# Fitting a helical minibinder to a bacterial nucleoid protein

A surface that mixes exposed hydrophobic side chains with lysine and arginine poses a double problem: a binder must cover the greasy patches without stranding the charges beside them. The target here, a bacterial nucleoid DNA-binding protein from Bacteroidota, presents such a surface across its helices, strands and tail.

Target sequence: MTKQDLITVVGSKTGQNDSHVRPIIEATLDAIKECVQRKEPVYLRGFGTFQPKKRAEKKARNITAGTTIIVPAHEVAHFKPSKSFTINK

Starting binder, with three helices: MSPKEQFEELLERMVEKLAKIAEKSSPEEVAIMAIIIAFAMEQADELDDEDLEEQIETFGEMYEELQ

A model of the two together, with the target as the first chain:
């Protein structure tokens, strides 16, 4: 299953062909990523929130090279489900 | 199986379940869930194992809530 499969599900549900749905899905994902990069949460009522999450610096092992590398402190994009998350309930 | 492979497998099951429930779900619900899953698929390439394990737990709970 891929992102294409999700586009097809949306297209079937909305009566739109995949070529119409795909750029809308892609633009929506880009908009969410831009908001998260600006540290601006994206709230989806009834579903959850896209937001940045801080990760502390840590050491990691490069198994191929047998070396230790430092993963610096950084932020990752994170989806936090709503306590009221539901679909078809 | 690696945390990345586990997460990707979970997301694939979520796509299958969304497809099954789509007929009885609103277009808004289907579209929003599609965005959430697509976001997670792209995110999987950027996460380390600790983050992936956290996301597996989170998305696993969401999977159980899909009806």
């Amino acid at each position: 299953m891929t992102k294409q499969d999700l586009i097809t599900v949306v297209g079937s549900k909305t009566g739109q062909n995949d070529s119409h749905v795909r750029p809308i899905i892609e633009a929506t994902l880009d908009a969410i990523k831009e908001c998260v990069q600006r540290k601006e949460p994206v709230y989806l009522r009834g579903f959850g929130t896209f937001q940045p999450k801080k990760r502390a610096e840590k050491k990691a092992r490069n198994i191929t090279a047998g070396t230790t590398i430092i993963v610096p402190a950084h932020e990752v994009a994170h989806f936090k489900p709503s306590k009221s998350f539901t679909i078809n309930k | 199986m690696s945390p990345k492979e586990q997460f990707e497998e979970l997301l694939e099951r979520m796509v299958e379940k969304l497809a099954k429930i789509a007929e009885k779900s609103s277009p808004e619900e289907v579209a929003i869930m599609a965005i959430i899953i697509a976001f997670a698929m792209e995110q999987a390439d950027e996460l380390d194992d600790e983050d992936l394990e956290e996301q597996i737990e989170t998305f696993g709970e969401m999977y159980e809530e899909l009806q």

All structures and binding effects described here are computed, not measured.

## E12D/E16K/L47Y/T58D

What comes of changing helix 1, the loop after helix 2, and helix 3 together?

Predicted affinity increases, and this candidate becomes the running best. Binder Leu47 touches only target Val76, whereas Tyr47 also lies against Ala77 and His78 and hydrogen-bonds to the Ala77 backbone. Binder Asp58 keeps threonine's contact with target Pro81 and adds a salt bridge to Lys80. Binder Asp12 and Lys16 meet target Met1, as their predecessors do. This comparison alone cannot divide the credit.

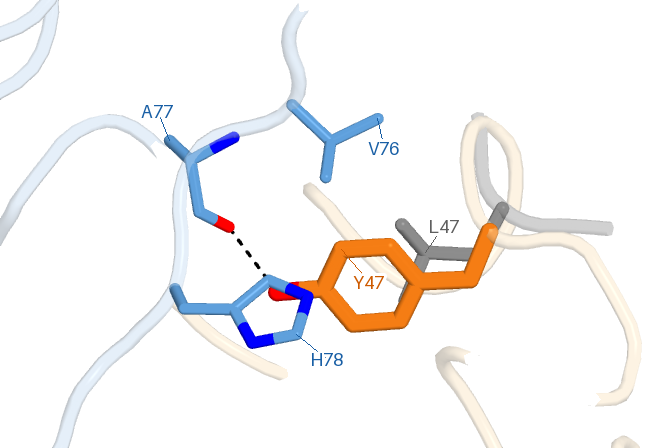
L47Y, with the old side chain gray, the new one orange, and target Val76, Ala77 and His78 blue. In every panel, a dashed line is a polar contact in that particular model; the text goes by what most predictions agree on, which may be fewer bonds.

## P27D

Does an acid early in helix 2 do better than proline?

The candidate ranks about the same, so Pro27 stays. Binder Asp27 still rests against target Lys13 and adds a salt bridge, but binder Glu23 loses its backbone hydrogen bond to that lysine. The gain and loss may offset each other.

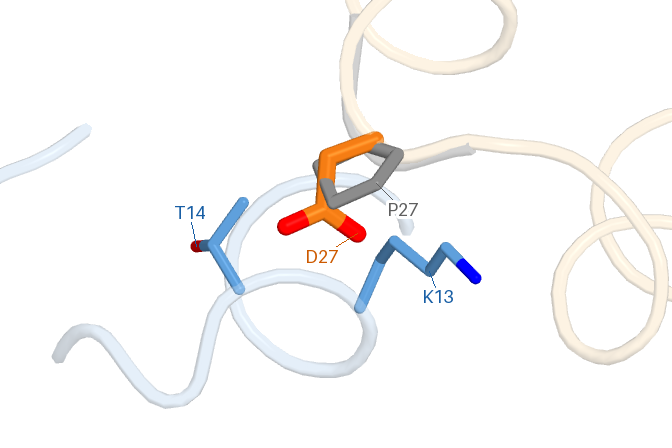
P27D beside target Lys13 and Thr14.

## K16E

What if position 16 in helix 1 returns to glutamate?

Predicted affinity is essentially unchanged, and Lys16 is retained. The lysine touches target Met1, while the glutamate finds no lasting partner on the target. Neither that contact nor the sign of the charge appears to matter much.

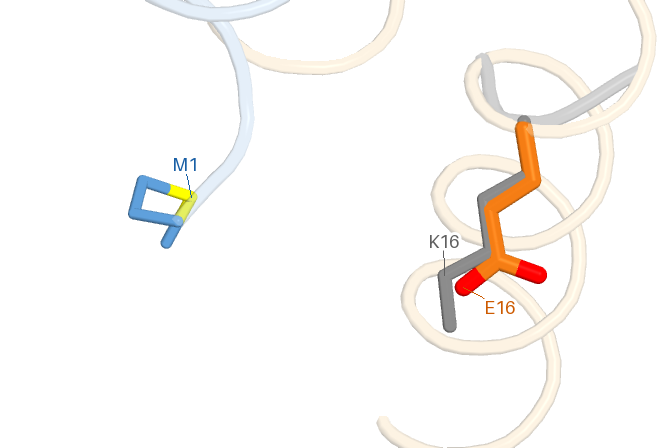
K16E near target Met1.

## V15A/A31T

How does a smaller side chain in helix 1 combine with a larger one in helix 2?

The pair is predicted to bind more tightly, and both changes carry forward. Binder Ala15 preserves valine's contacts with target Met1 and Leu6. Binder Ala31 only grazes target Val10, and Thr31 extends that light touch to Thr14 and Ile25. The helices may fit together more comfortably, but the contacts offer no clear explanation, and neither change is isolated.

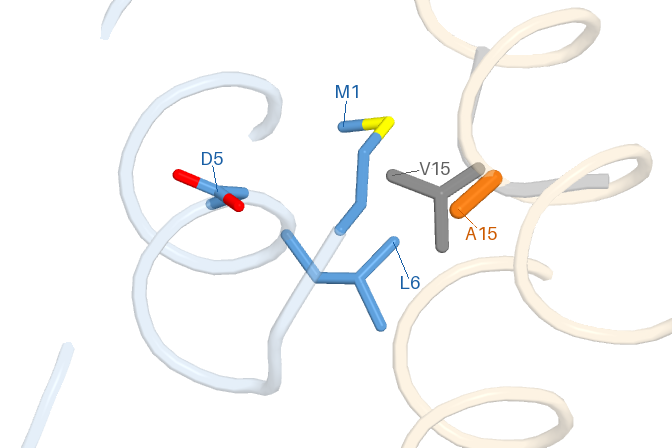
V15A with target Met1, Asp5 and Leu6.

## A19W/S25V/Y47V/M62V

What follows from tryptophan in helix 1 and valines in both connecting loops and helix 3?

This candidate ranks worse and is set aside. Binder Trp19 covers target Met1, Thr8 and Val9, where alanine has little reach, and binder Val25 trades a hydrogen bond to target Asn88 for contact with Ile87 and Lys89. However, binder Val47 loses target Ala77 and His78, and binder Val62 loses target Phe79. These losses along the strand plausibly outweigh the additions.

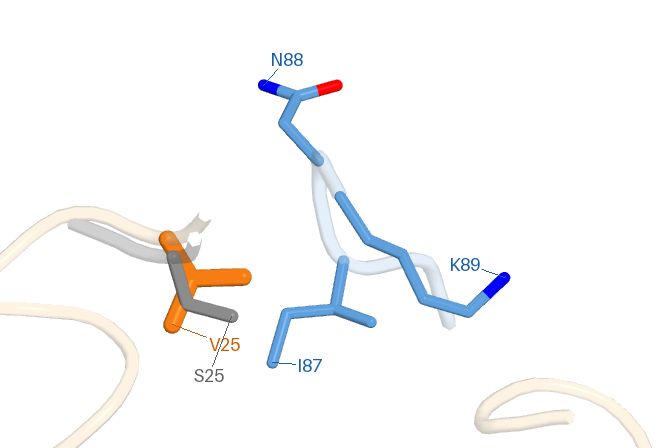
S25V with target Ile87, Asn88 and Lys89.

## Q43V

Can valine replace glutamine late in helix 2?

Predicted affinity decreases, so Gln43 remains. Either residue only brushes target Lys33 and Ala77, but with valine, binder Tyr47 loses its packing against target His78, and binder Asp51 its hydrogen bond to it. A beta-branched residue, generally less suited to a helix, may disturb the neighbouring loop.

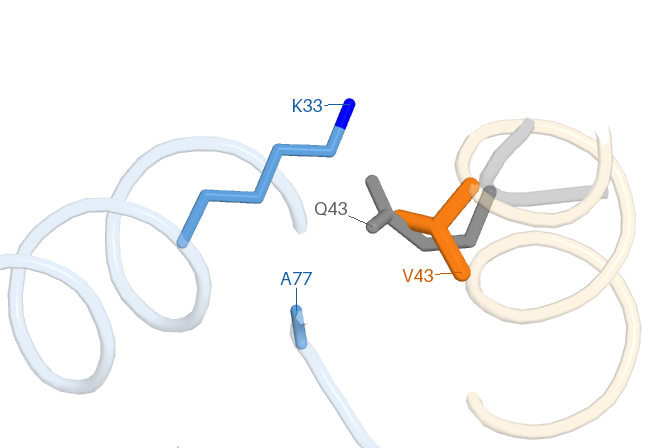
Q43V near target Lys33 and Ala77.

## A34W/Y47W

How do tryptophans fare in the middle of helix 2 and the loop after it?

The candidate is predicted to bind far more weakly and is dropped. Binder Ala34 sits against target Leu6; Trp34 also reaches Met1 and Val9, while binder Ala15 loses its own contact with that leucine. Binder Trp47 keeps the backbone hydrogen bond to target Ala77 but no longer packs against it. Crowding at position 34 is a plausible cause, though either change could contribute.

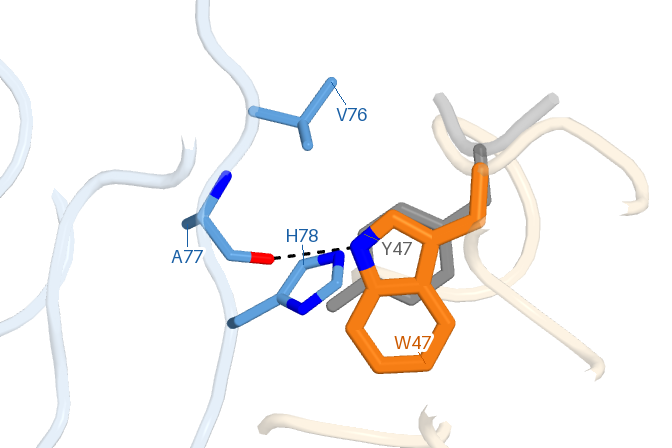
Y47W alongside target Val76, Ala77 and His78.

## V30G/D51V

What happens with glycine in helix 2 and valine replacing an acid in helix 3?

Predicted affinity decreases, and neither change is kept. Binder Val30 nestles against target Val10 and Lys13, whereas glycine scarcely reaches the lysine. Binder Val51 touches target Lys53 and Arg55 but cannot make aspartate's salt bridge to Arg55 or hydrogen bond to His78. Lost packing and lost polar pairing may both count.

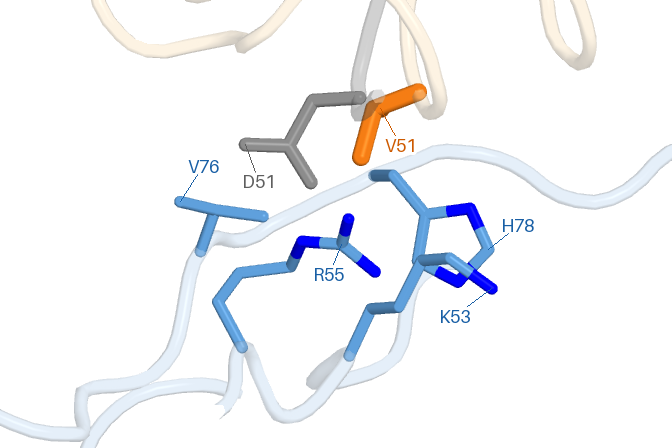
D51V among target Lys53, Arg55, Val76 and His78.

## D12E

Does the length of the acid at position 12 in helix 1 matter?

Restoring glutamate ranks worse, so Asp12 stays. Both acids hydrogen-bond to the backbone of target Met1, and glutamate even adds packing against that residue. The contacts do not explain the preference for the shorter side chain.

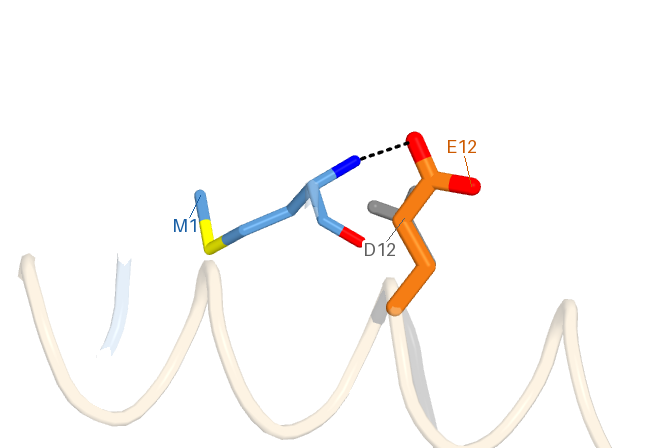
D12E next to target Met1.

## D58T

What does returning to threonine in helix 3 do?

The binder is predicted to bind more weakly, and Asp58 is retained. Thr58 still meets target Pro81 but gives up the salt bridge to Lys80. Because this change comes alone, it suggests that pairing with that lysine is worthwhile.

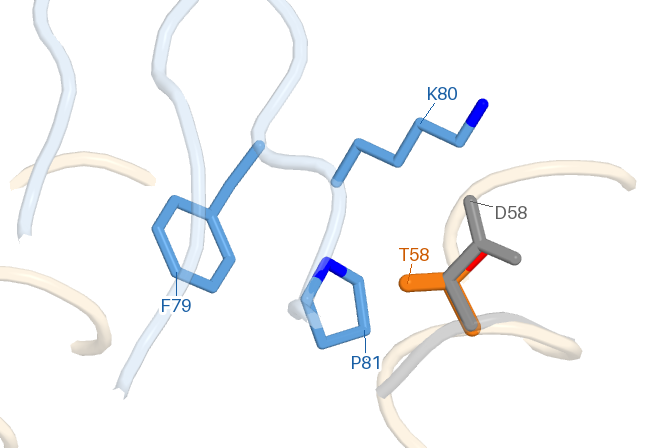
D58T with target Phe79, Lys80 and Pro81.

## I32M

Is a longer, more flexible hydrophobic residue useful at position 32 in helix 2?

Predicted affinity holds about level, and the running best keeps Ile32. Methionine maintains the contact with target Phe47 and extends to Leu44. The cost of ordering a flexible chain may cancel the extra packing.

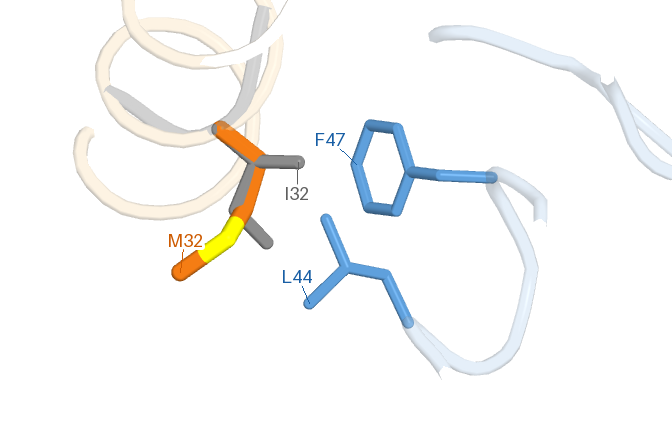
I32M beside target Leu44 and Phe47.

## Y47L

How does the original leucine compare with tyrosine in the loop after helix 2?

Leucine ranks worse, leaving Tyr47 in place. It retains target Val76 but loses Ala77 and His78, including the backbone hydrogen bond, and binder Asp51 also parts from that histidine. Tyrosine probably suits this strand because its ring spans neighbouring residues while the residue also supplies a polar anchor.

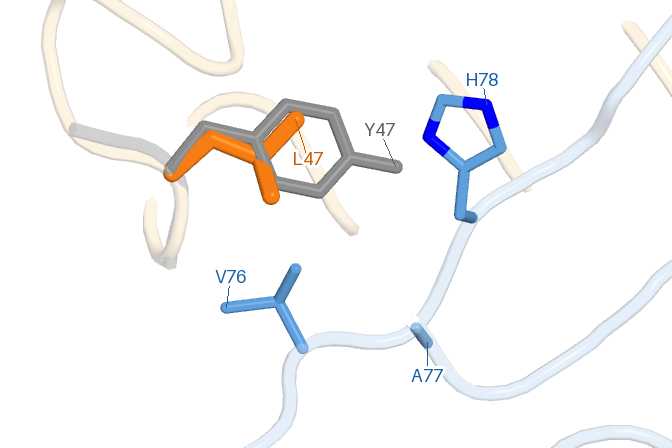
Y47L against target Val76, Ala77 and His78.

## M41T/Q55W

What results from a shorter side chain in helix 2 and a bulkier one in helix 3?

Predicted affinity decreases sharply, and the pair is discarded. Binder Met41 lies against target Thr2 and Leu6, while Thr41 has no stable contact. Binder Trp55 preserves glutamine's interactions with target His78 and the Phe79 backbone, adding a hydrogen bond to the former and packing against Phe79. Meanwhile binder Phe39 shifts from target Leu29 and Lys33 toward the strand. Together, the changes may loosen the fit against the target's helices.

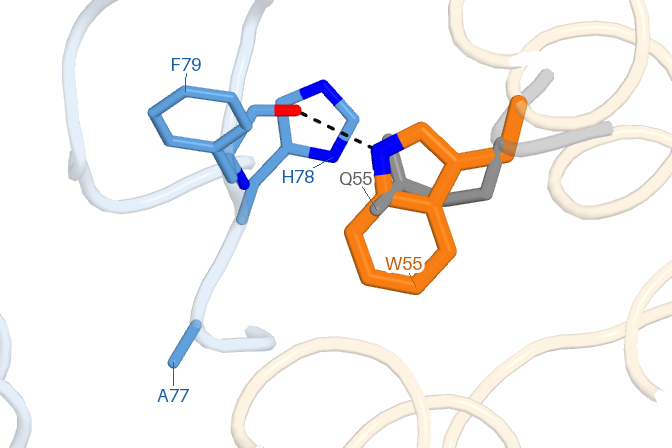
Q55W with target Ala77, His78 and Phe79.

## S25M

What if methionine replaces serine in the loop after helix 1?

This candidate is predicted to bind more tightly and becomes the running best. The backbone hydrogen bond to target Lys13 survives, while serine's hydrogen bond to Asn88 gives way to packing against Ile87, which binder Ile21 no longer touches. Covering that isoleucine from the loop may be worth more than a polar bond that competes with water.

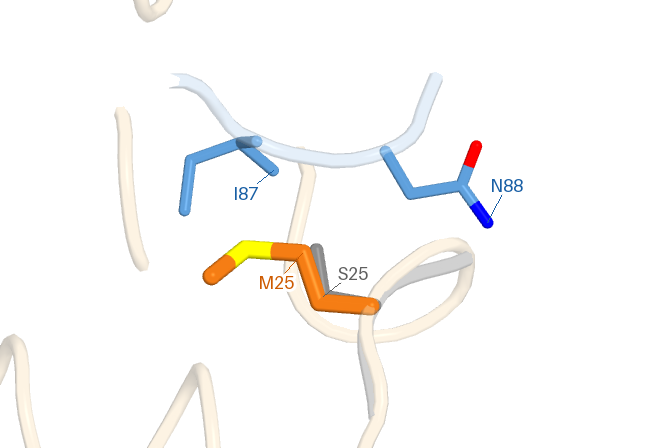
S25M near target Ile87 and Asn88.

## I36Y

How does an aromatic ring fare at position 36, midway along helix 2?

It ranks far worse, so Ile36 stays. Isoleucine contacts target Phe47 and Phe79; tyrosine adds Leu44, Phe50 and a hydrogen bond to the Gly48 backbone. Yet binder Asp58 loses its salt bridge to target Lys80. The ring may be too large for this hydrophobic cluster, touching more residues while straining the overall fit.

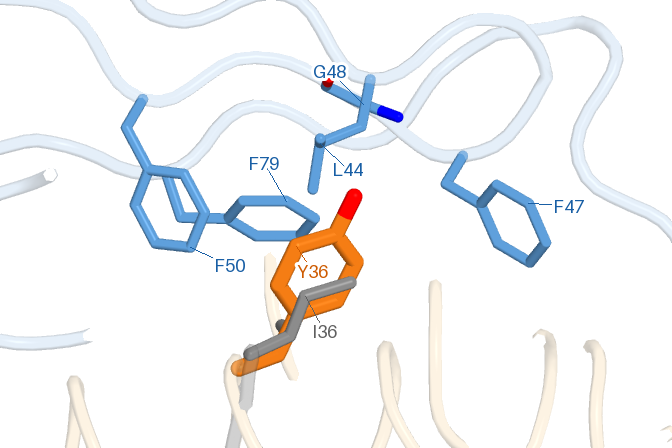
I36Y among target Leu44, Phe47, Gly48, Phe50 and Phe79.

## K24R/A34L/L66A/Q67E

What is the effect of altering the end of helix 1, the middle of helix 2 and the C-terminus?

The candidate ranks far worse and is not kept. It yields no reliable model of the complex, so its contacts are unknown. In the running best, binder Lys24 skims target Asn88, binder Ala34 meets target Leu6, and binder Leu66 and Gln67 hold the target's tail at Phe85, Ile87 and Lys89. Added bulk at position 34 is again a suspect, as is shortening Leu66.

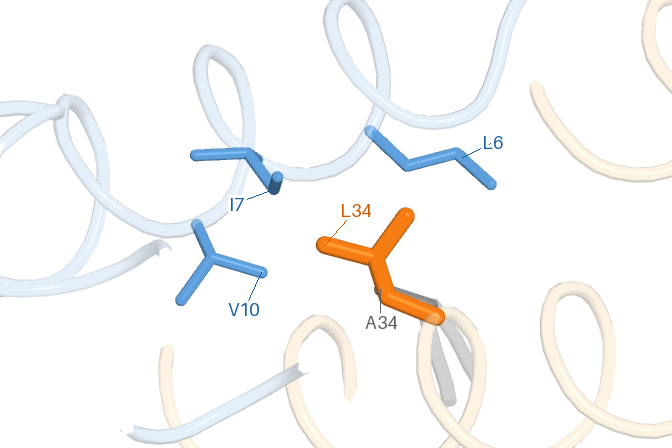
A34L laid onto the earlier design's pose, with target Leu6, Ile7 and Val10.

## P27Q/E29V/Q43L/M62F

Does a largely more hydrophobic set of residues in helices 2 and 3 help?

Predicted affinity decreases greatly, and the running best stands. Binder Gln27 adds contact with target Thr14, and binder Leu43 settles against target Ala77, where binder Tyr47 loses its packing. Binder Val29 keeps target Phe47 and Ile87 but lacks glutamate's hydrogen bond to the Asn88 backbone. Binder Phe62 has the same partners as methionine. The lost interactions may matter, but no single change can be blamed.

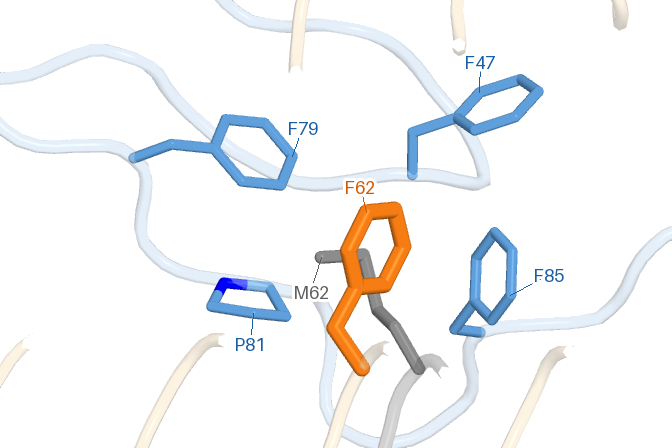
M62F with target Phe47, Phe79, Pro81 and Phe85.

## V30A

Can alanine take valine's place at position 30 in helix 2?

The candidate is predicted to bind more weakly, so Val30 is kept. Alanine still touches target Lys13 but no longer reaches Val10. Glycine loses that contact too, suggesting that this position needs enough hydrophobic bulk to reach the target's valine.

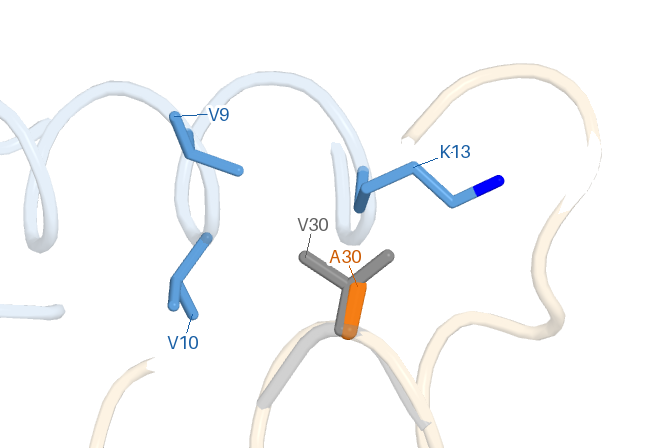
V30A beside target Val9, Val10 and Lys13.

## E12D/V15A/E16K/S25M/A31T/L47Y/T58D

The best design overall is the S25M candidate, which carries all these changes. It ranks far better than the start, and its interface is predicted with confidence.

Final sequence: MSPKEQFEELLDRMAKKLAKIAEKMSPEEVTIMAIIIAFAMEQADEYDDEDLEEQIEDFGEMYEELQ

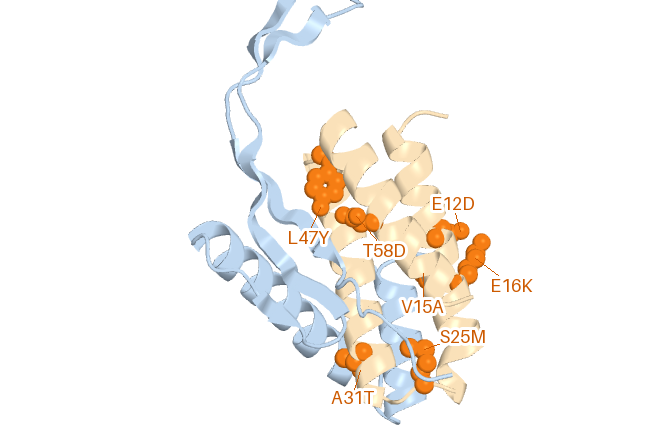
The final complex, with the target pale blue, the binder pale orange and side chains that differ from the start as orange spheres.

## What this target wants from a binder

The predictions favor a closely fitted hydrophobic face on helix 2. Binder Val30, Ala34 and Met41 cover the target helix bearing Leu6 and Val10, while binder Ile32, Met33, Ile36 and Phe39 meet the cluster around target Phe47, Phe50 and Phe79. Binder Met25, Met62 and Leu66 extend this cover to target Phe85 and Ile87.

Around that core, they favor binder Tyr47 along target Val76 to His78, a short acid at position 12, and glutamine over valine at 43. Acids on helix 3 face the target's basic strands, with binder Asp58 and target Lys80 the best-supported pair.

The predictions disfavor shrinking binder Val30 or Tyr47 and placing tyrosine at 36. Enlarging Ala34 or shortening Met41 also looks risky, although that evidence comes only from combined changes. An added contact does not by itself increase predicted affinity, so each should be weighed against what it displaces.